# Shaping a minibinder for a plant dioxygenase

The target was a probable 2-oxoglutarate/Fe(II)-dependent dioxygenase from Mesangiospermae.

Target sequence: MEAILQSLGIMESNQEEKDKNNENNNIMKELDNGSQMLVSNFYPQCPEPNLTLGMHPHSDYGFLTLLLQDEVEGLQIQFKDKWVTVQPIPNAFVVNVGDHLEIYSNGKYKSVLHRVLVNEARSRVSVATLYSLPFNCTVKPSPKLIDEANPKRYMDTDFGSFLAYVSTRETKKKDFLESRKLIHT

Starting binder: VVDRVVEVELLFSQRVKDKRNGRTRSIRMARVIQRSRVSDYEYPTYSLVLMLFNDDDVDVVDDFLALF

Structure prediction before any mutation:
């Protein structure tokens, strides 16, 4: 946790040194005052692993996710339209970029679509820590990342827009992030 | 056909004060069961969720948990 905050603080420290702009300071304060989740997931052994998924394809809503998985394979990320297994590495965290970080970075960082497989032989356990802004916070590309060569690529986004979108769609949370992308002119 | 149903059971909720900024925050713990169903076969994924959030967000947190 501290190592990830130090990485974010390094980025924000550079912003603080060069710019007392309240928007950049607000995003760090909003993240510090935001929601945090600790999620322990249990995936039972599955007699019919080909009929189901432990977790359906999705992207993470917030800023950043730290995942600790056990020795059992299950996590896959989508890369170039293929599902790639994230092999367990002892004592290593998987770090996922969330939808809000993609939006804030104007697409410089990409939120990944991921899923969890199950298997016939073994159960699987994972622990995730998710870091998000306050639910009433609006997320937009940082003004510092916008210029003539880098136009705004994402609509302003809030939790209400997310709920409205999900209530009309059933499955892929990555589809929400695509709905926030602007068409380039 | 794959159906997905999410069950959320609130286990406890407690208000705390954030000494850094004086804001009131809430801690919630919930059990979430995601059930995927194909024909007569149902597969449950179990999650224990501990959430720390601002107290003025309490009304929307349950909506968020139901989306997992």
């Amino acid at each position: 946790m501290e190592a990830i905050l130090q990485s974010l603080g390094i980025m924000e420290s550079n912003q603080e040194e060069k710019d007392k702009n309240n928007e950049n300071n607000n995003i760090m304060k909003e993240l510090d005052n935001g929601s945090q989740m600790l999620v322990s997931n249990f995936y039972p052994q599955c007699p019919e692993p080909n009929l189901t998924l432990g977790m359906h394809p999705h992207s993470d809503y917030g800023f950043l996710t730290l995942l600790l998985q056990d020795e059992v394979e299950g996590l896959q990320i989508q890369f170039k339209d293929k599902w790639v297994t994230v092999q367990p590495i002892p004592n290593a965290f998987v770090v996922n970029v969330g939808d809000h970080l993609e939006i804030y970075s104007n697409g410089k960082y990409k939120s990944v679509l991921h899923r969890v497989l199950v298997n016939e032989a073994r159960s699987r356990v994972s622990v995730a820590t998710l870091y998000s802004l306050p639910f009433n916070c609006t997320v937009k590309p940082s003004p510092k990342l916008i210029d003539e060569a880098n136009p705004k690529r994402y609509m302003d986004t809030d939790f209400g827009s997310f709920l409205a979108y999900v209530s009309t769609r059933e499955t892929k949370k990555k589809d929400f992030l695509e709905s926030r992308k602007l068409i380039h002119t | 056909v794959v159906d997905r149903v999410v069950e959320v059971e609130l286990l406890f909720s407690q208000r705390v004060k954030d000494k850094r900024n004086g804001r009131t925050r809430s801690i919630r713990m919930a059990r979430v069961i995601q059930r995927s169903r194909v024909s007569d076969y149902e597969y449950p994924t179990y999650s224990l969720v501990l959430m720390l959030f601002n107290d003025d967000d309490v009304d929307v947190v349950d909506d968020f948990l139901a989306l997992f």

Every structure here was predicted, and every effect came from comparing computed interfaces rather than from measurement.

## The paired strand and its surroundings

The first design changed the binder's aspartate 18 to leucine, asparagine 21 to serine, tyrosine 43 to leucine and aspartate 56 to leucine. Tyr43 had nestled among the target's Pro44, Cys46, Thr52 and Val118, hydrogen-bonding to the Pro44 backbone. Asn21 had bonded to target Asn33, and the aspartates had touched little or nothing.

Modeling suggested that the binder lost much of its affinity, so the starting sequence remained the baseline, the best design so far. Ser21 made no stable contact, and Leu43 lost target Pro44, probably because leucine lacks tyrosine's reach and hydroxyl.

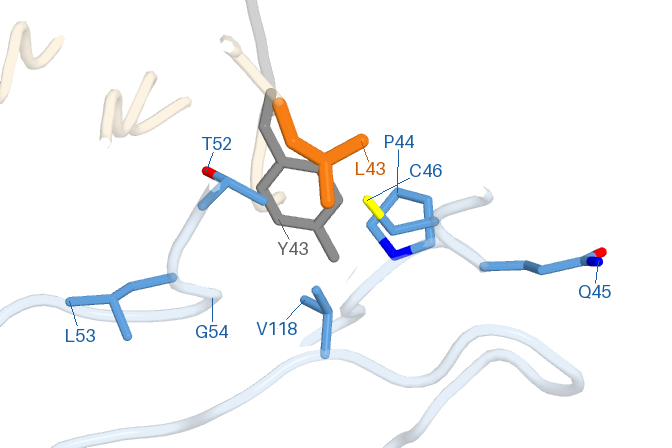
Tyrosine 43 to leucine, with the old side chain in gray, the new one in orange and target residues including Pro44, Cys46, Thr52 and Val118 in blue. In every panel, a dashed line is a polar contact in that particular model; a bond that most other predictions lack is treated as absent in the text.

Next came aspartate 18 to isoleucine, tyrosine 46 to proline, valine 49 to leucine and leucine 67 to isoleucine. Tyr46 had paired backbone to backbone with target Phe42, Val49 had touched target Val39, and Leu67 had met target Phe162 and Val166.

Following these mutations, the binder was predicted to bind far more weakly, and it could not be placed reliably. Proline is the likeliest cause: lacking a backbone NH, it suits a paired strand poorly.

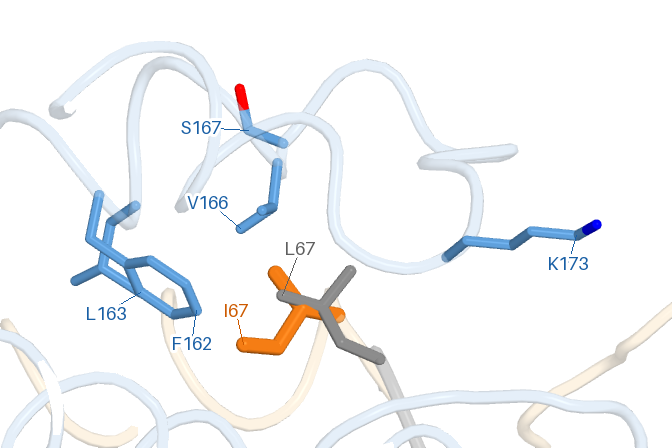
Leucine 67 to isoleucine, near target Phe162, Leu163 and Val166.

Consider arginine 20 to lysine, tyrosine 43 to aspartate, tyrosine 46 to threonine and leucine 52 to threonine. Both tyrosines had rested on target Pro44, while Arg20 and Leu52 had bonded to the target backbone at Asp32 and Gln36, respectively.

Relative to the baseline, predicted affinity was lowered. The threonines preserved the strand pairing, but Thr46 lost the ring's packing, Asp43 touched only target Pro44, and Lys20 had no lasting partner. Backbone pairing apparently needed support from side chains.

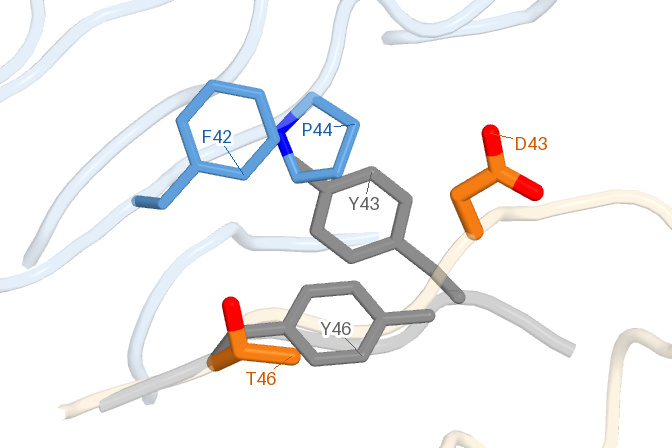
Tyrosine 43 to aspartate and tyrosine 46 to threonine beside target Phe42 and Pro44, with the old binder laid onto the new pose.

Another design combined serine 26 to valine, threonine 45 to valine, valine 60 to leucine and aspartate 63 to arginine. Ser26 had no stable contact, while Thr45 had touched the target's own Tyr43 and bonded to its Gly54 backbone. In the binder's helix, Val60 had met target Phe135 and Phe159, and Asp63 target Leu163.

These mutations rendered the binder more potent in the predictions, and all four entered the baseline. Val45 lay against target Tyr43 and Gly54, the helix positions kept their partners, and binder Arg4 gained hydrogen bonds to the target backbone at Leu53 and Gly54. Better nonpolar packing at positions 45 and 60 may have helped, though neither was tested alone.

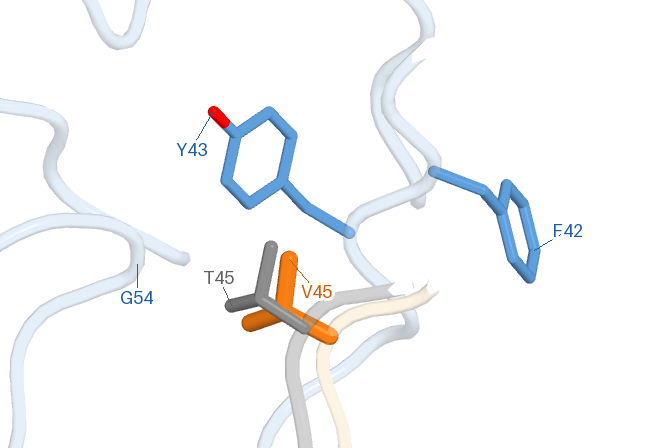
Threonine 45 to valine, beside target Phe42, Tyr43 and Gly54.

The new baseline then received arginine 23 to threonine, leucine 50 to phenylalanine, leucine 67 to lysine and phenylalanine 68 to glycine. Leu50 had paired with and leaned on target Leu38, and Leu67 had touched target Phe162. The other two had little or no contact.

Modeling suggested a large loss of affinity, with no dependable structure for the complex. Crowding at position 50 or a charge in place of nonpolar Leu67 could have been responsible.

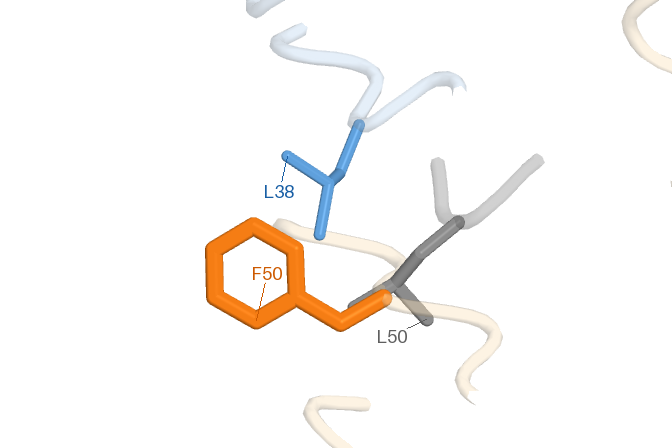
Leucine 50 to phenylalanine, next to target Leu38.

Within the paired strand, one design changed tyrosine 41 to threonine, tyrosine 43 to isoleucine, leucine 50 to aspartate and methionine 51 to glutamine. The tyrosines had held the target loop from Pro44 to Glu48, while Leu50 and Met51 had covered target Leu38 and Met37.

Afterward, the binder was expected to bind far more weakly, and its placement was uncertain. Removing both rings and making two nonpolar positions polar probably stripped packing from both ends of the strand.

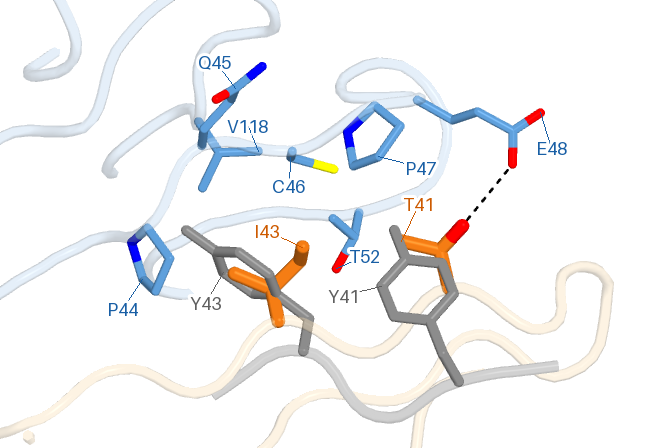
Tyrosine 43 to isoleucine and tyrosine 41 to threonine, near target Pro44 through Glu48, Thr52 and Val118.

## The target loop from Pro44 to His56

Take arginine 4 to leucine, arginine 20 to leucine, valine 38 to alanine and valine 45 to arginine. Arg4 had bonded to target Leu53, Gly54 and His56, and Arg20 to target Asp32. Val38 had touched target Leu51 and Thr52, and Val45 target Tyr43 and Gly54.

Computed affinity fell below the baseline. Arg45 reached target Met55, but Ala38 only grazed target Leu51, and the leucine side chains could not replace the arginines' hydrogen bonds. Those losses plausibly outweighed the new packing.

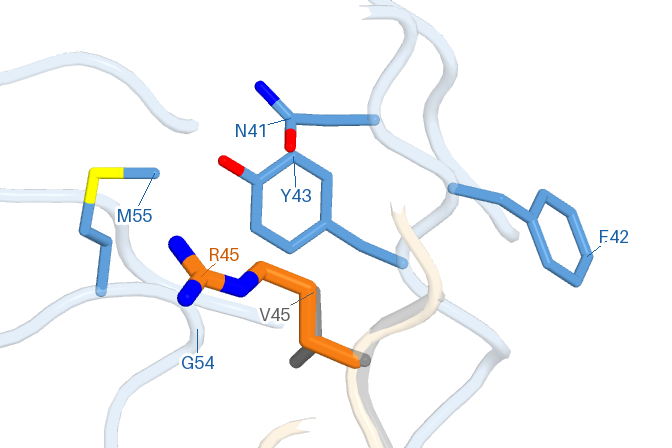
Valine 45 to arginine, near target Tyr43, Gly54 and Met55.

The next mutations were serine 39 to glycine, tyrosine 41 to phenylalanine, asparagine 54 to aspartate and aspartate 57 to serine. Ser39 and Tyr41 had hydrogen-bonded to target Glu48, and Asn54 and Asp57 to the target backbone at Asn33 and Phe135.

They left the binder's predicted potency about the same, and were not kept. Those bonds disappeared, but Phe41 spread over target Cys46, Pro47, Glu48 and Leu51, and Ser57 bonded to target Asn136, perhaps an even trade.

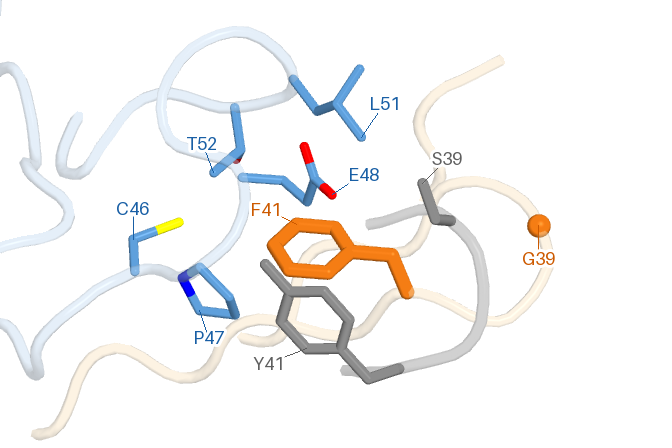
Tyrosine 41 to phenylalanine and serine 39 to glycine, beside target Cys46, Pro47, Glu48 and Leu51.

Then came arginine 4 to lysine, tyrosine 43 to asparagine, leucine 48 to glutamate and arginine 63 to lysine. Arg4 and Tyr43 had gripped the target loop, Leu48 had paired with target Ser40, and Arg63 had rested on target Leu163.

Modeling suggested that affinity dropped sharply, leaving no trustworthy contacts to inspect. Losing the tyrosine ring and adding a charge in mid-strand are both plausible causes.

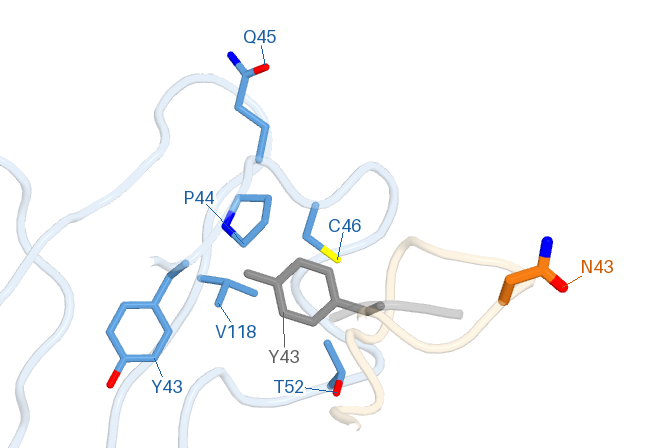
Tyrosine 43 to asparagine near target Pro44, Cys46, Thr52 and Val118, with the variant laid onto the earlier design's pose.

A smaller design changed tyrosine 43 to alanine and leucine 67 to isoleucine. The tyrosine had occupied its pocket by target Pro44, and the leucine had touched target Phe162.

Following this pair, the binder was predicted to bind more weakly. Ile67 kept its partner, whereas Ala43 reached only target Thr52 and binder Arg4 lost its bonds to the target backbone. The emptied pocket seems the likelier explanation.

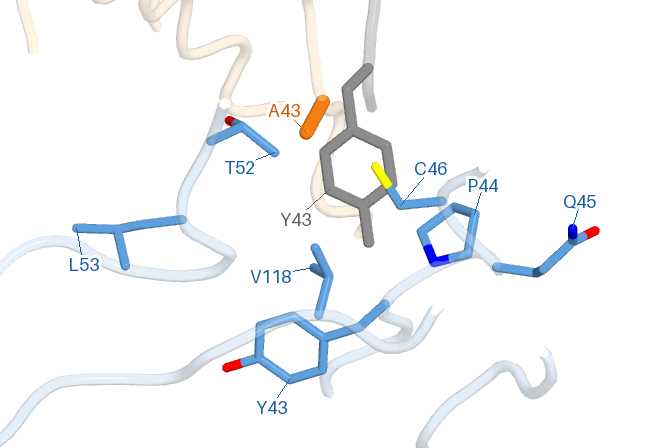
Tyrosine 43 to alanine, among target Pro44, Cys46, Thr52 and Val118.

Now consider serine 39 to glycine and tyrosine 41 to phenylalanine on their own. Both old residues had bonded to target Glu48, and Tyr41 had also touched target Pro47.

Predicted affinity was neither clearly raised nor lowered, and the baseline stood. Phe41 again packed broadly, now reaching target Thr52 as well as Leu51, while binder Val38 lost both. The two hydroxyls appeared dispensable when packing could rearrange.

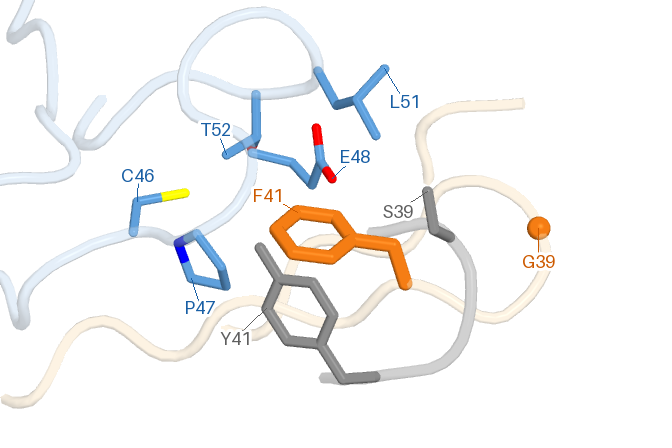
Tyrosine 41 to phenylalanine and serine 39 to glycine, with target Pro47, Glu48, Leu51 and Thr52.

## The binder's helix and the neighboring strand

The following design changed valine 49 to tyrosine and phenylalanine 64 to tryptophan. Val49 had sat against target Val39, and Phe64 against target Tyr61, Phe135 and Phe159.

The pair made the binder more potent in the modeling, and both mutations joined the baseline. Tyr49 stayed on target Val39, while Trp64 met target Met37, Phe159 and Leu163. Nearby, binder Phe53 picked up target Phe135, and binder Asp57 gained target Asn136. The larger rings may have filled this nonpolar region better, though their contributions cannot be separated.

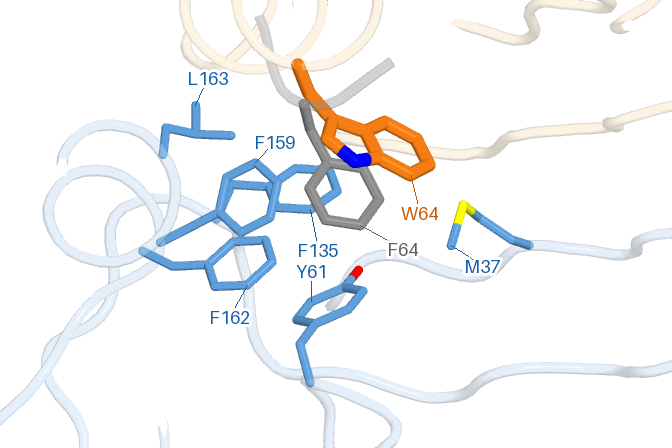
Phenylalanine 64 to tryptophan, among target Met37, Tyr61, Phe135, Phe159 and Leu163.

Onto that baseline went proline 44 to tyrosine and valine 45 to tyrosine. The binder's Pro44 had only brushed the target's Pro44, while Val45 had lain on target Tyr43 and Gly54.

Modeling suggested that the binder lost affinity. Tyr44 remained marginal and Tyr45 added target Met55, so their contacts do not explain the decline. The proline may have helped shape the strand.

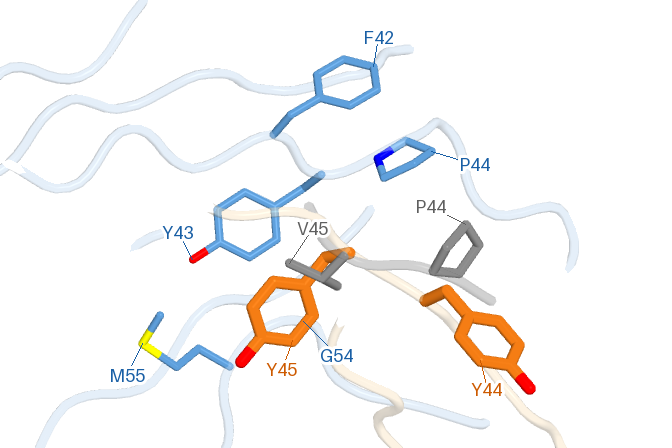
Valine 45 to tyrosine and proline 44 to tyrosine, near target Tyr43, Pro44, Gly54 and Met55.

Next were arginine 23 to histidine, tyrosine 43 to arginine, leucine 60 to phenylalanine and leucine 67 to valine. Arg23 had grazed target Asn33, and Tyr43 had filled its pocket. Leu60 had touched target Phe135 and Asn136, and Leu67 target Leu163 and Ser167.

With these mutations, predicted binding was far weaker. Phe60 and Val67 still found nonpolar partners, but Arg43 kept only target Pro44. A flexible, charged side chain probably suited that largely nonpolar pocket poorly.

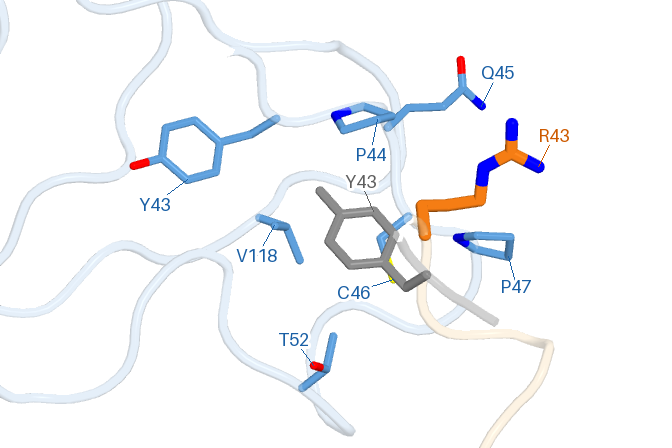
Tyrosine 43 to arginine, beside target Pro44, Cys46, Thr52 and Val118.

## The loops at either end of the paired strand

Another design combined arginine 20 to threonine, tyrosine 41 to tryptophan, tyrosine 43 to tryptophan and leucine 50 to methionine. In that order, the old residues had engaged the target's Asp32, Pro47, Pro44 pocket and Leu38.

Against the baseline, computed affinity was lowered. Trp43 packed widely but hydrogen-bonded to the backbone of target Gln45 instead of Pro44. Met50 stayed paired, while Thr20 lost target Asp32. Broader packing may not have compensated for the altered hydrogen bonds.

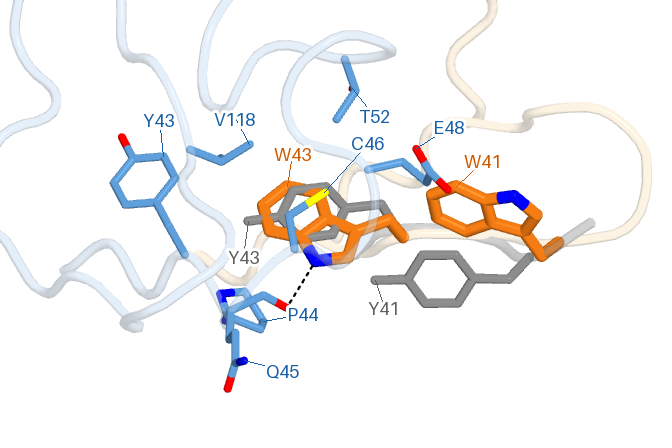
Tyrosines 43 and 41 to tryptophan, near target Pro44, Gln45, Cys46 and Glu48.

Valine 2 to tyrosine, aspartate 18 to isoleucine, tyrosine 41 to isoleucine and leucine 50 to valine followed. The first two positions had no stable contacts in the baseline. Tyr41 had touched target Pro47, and Leu50 had paired with target Leu38.

These rendered the binder less potent in the predictions. Ile41 and Val50 kept their partners, and Tyr2 gained target Leu51, Thr52, Leu53 and His56. However, binder Arg20 and Asn21 lost their bonds to target Asp32 and Asn33, possibly because changing nearby Asp18 disturbed their loop.

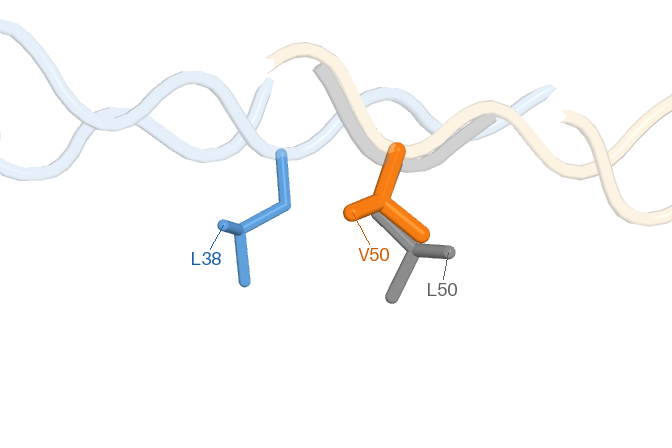
Leucine 50 to valine, next to target Leu38.

One design changed arginine 25 to tyrosine, tyrosine 41 to asparagine, methionine 51 to isoleucine and tryptophan 64 to valine. Arg25 had bonded to the backbone of target Gly34, and Tyr41 had touched target Pro47. Met51 and Trp64 had shared target Met37.

Modeling suggested a steep loss of affinity. Ile51 kept its partner and Tyr25 bonded to target Asn33, but Asn41 lost contact and Val64 reached only target Phe159. Shrinking the tryptophan likely left a gap beneath the helix, and binder Arg20 and Asn21 again lost their bonds.

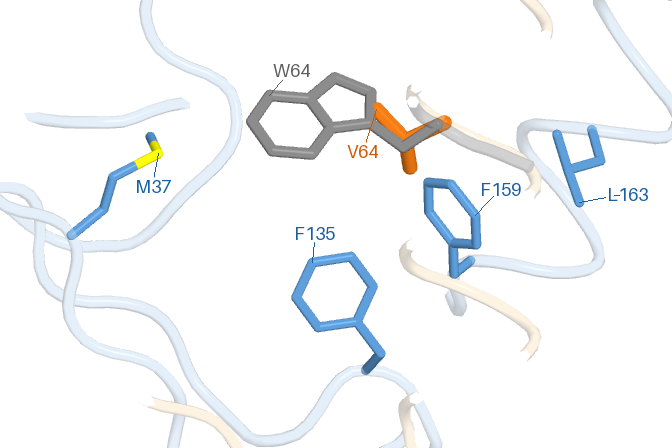
Tryptophan 64 to valine, among target Met37, Phe135, Phe159 and Leu163.

Lysine 19 to proline was paired with serine 36 to threonine. Lys19 had no lasting contact, while Ser36 had hydrogen-bonded to target Thr52.

Following these mutations, the binder was predicted to bind about as strongly as before, and neither was kept. Pro19 stayed off the target and Thr36 merely brushed target Thr52, suggesting that this hydrogen bond mattered little.

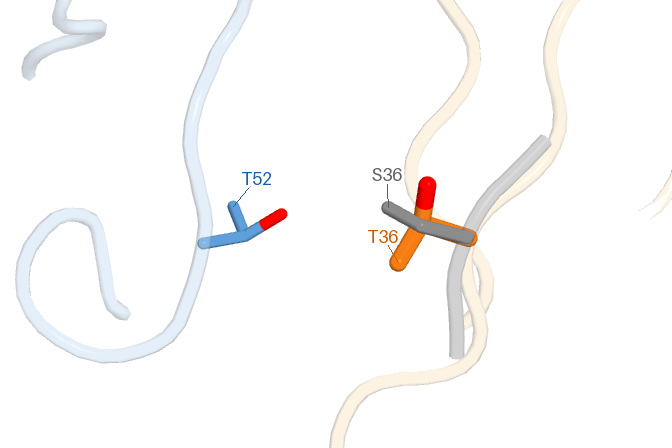
Serine 36 to threonine, beside target Thr52.

## The whole interface

The best design was predicted to bind far better than the start. It carried serine 26 to valine, threonine 45 to valine, valine 49 to tyrosine, valine 60 to leucine, aspartate 63 to arginine and phenylalanine 64 to tryptophan.

Final binder: VVDRVVEVELLFSQRVKDKRNGRTRVIRMARVIQRSRVSDYEYPVYSLYLMLFNDDDVDLVDRWLALF

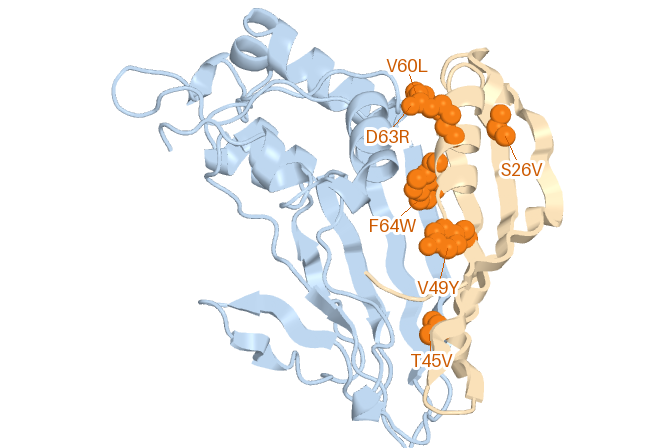
The final complex, with the target in pale blue, the binder in pale orange and side chains that differ from the start as orange spheres.

The predictions favor a binder strand whose positions 46, 48, 50 and 52 pair with the target backbone at Phe42, Ser40, Leu38 and Gln36. At binder position 43 they favor tyrosine, which offers both a ring for the pocket and a hydrogen bond to target Pro44. Every design replacing it fared worse, although each carried other mutations too.

Around that core, they favor a compact valine at binder position 45, aromatic rings at 41, 46 and 49, and substantial nonpolar side chains at 51, 60 and 64, facing the patch formed by target Met37, Phe135, Phe159 and Leu163. At the edges, they favor keeping binder Arg4, Arg20 and Asn21 as hydrogen-bond partners for the target's loops, while the bonds from positions 36, 39 and 41 appear negotiable. They argue against proline or new charges within the paired stretch, small side chains at 43 or 64, and adding bulk merely to touch more of the target.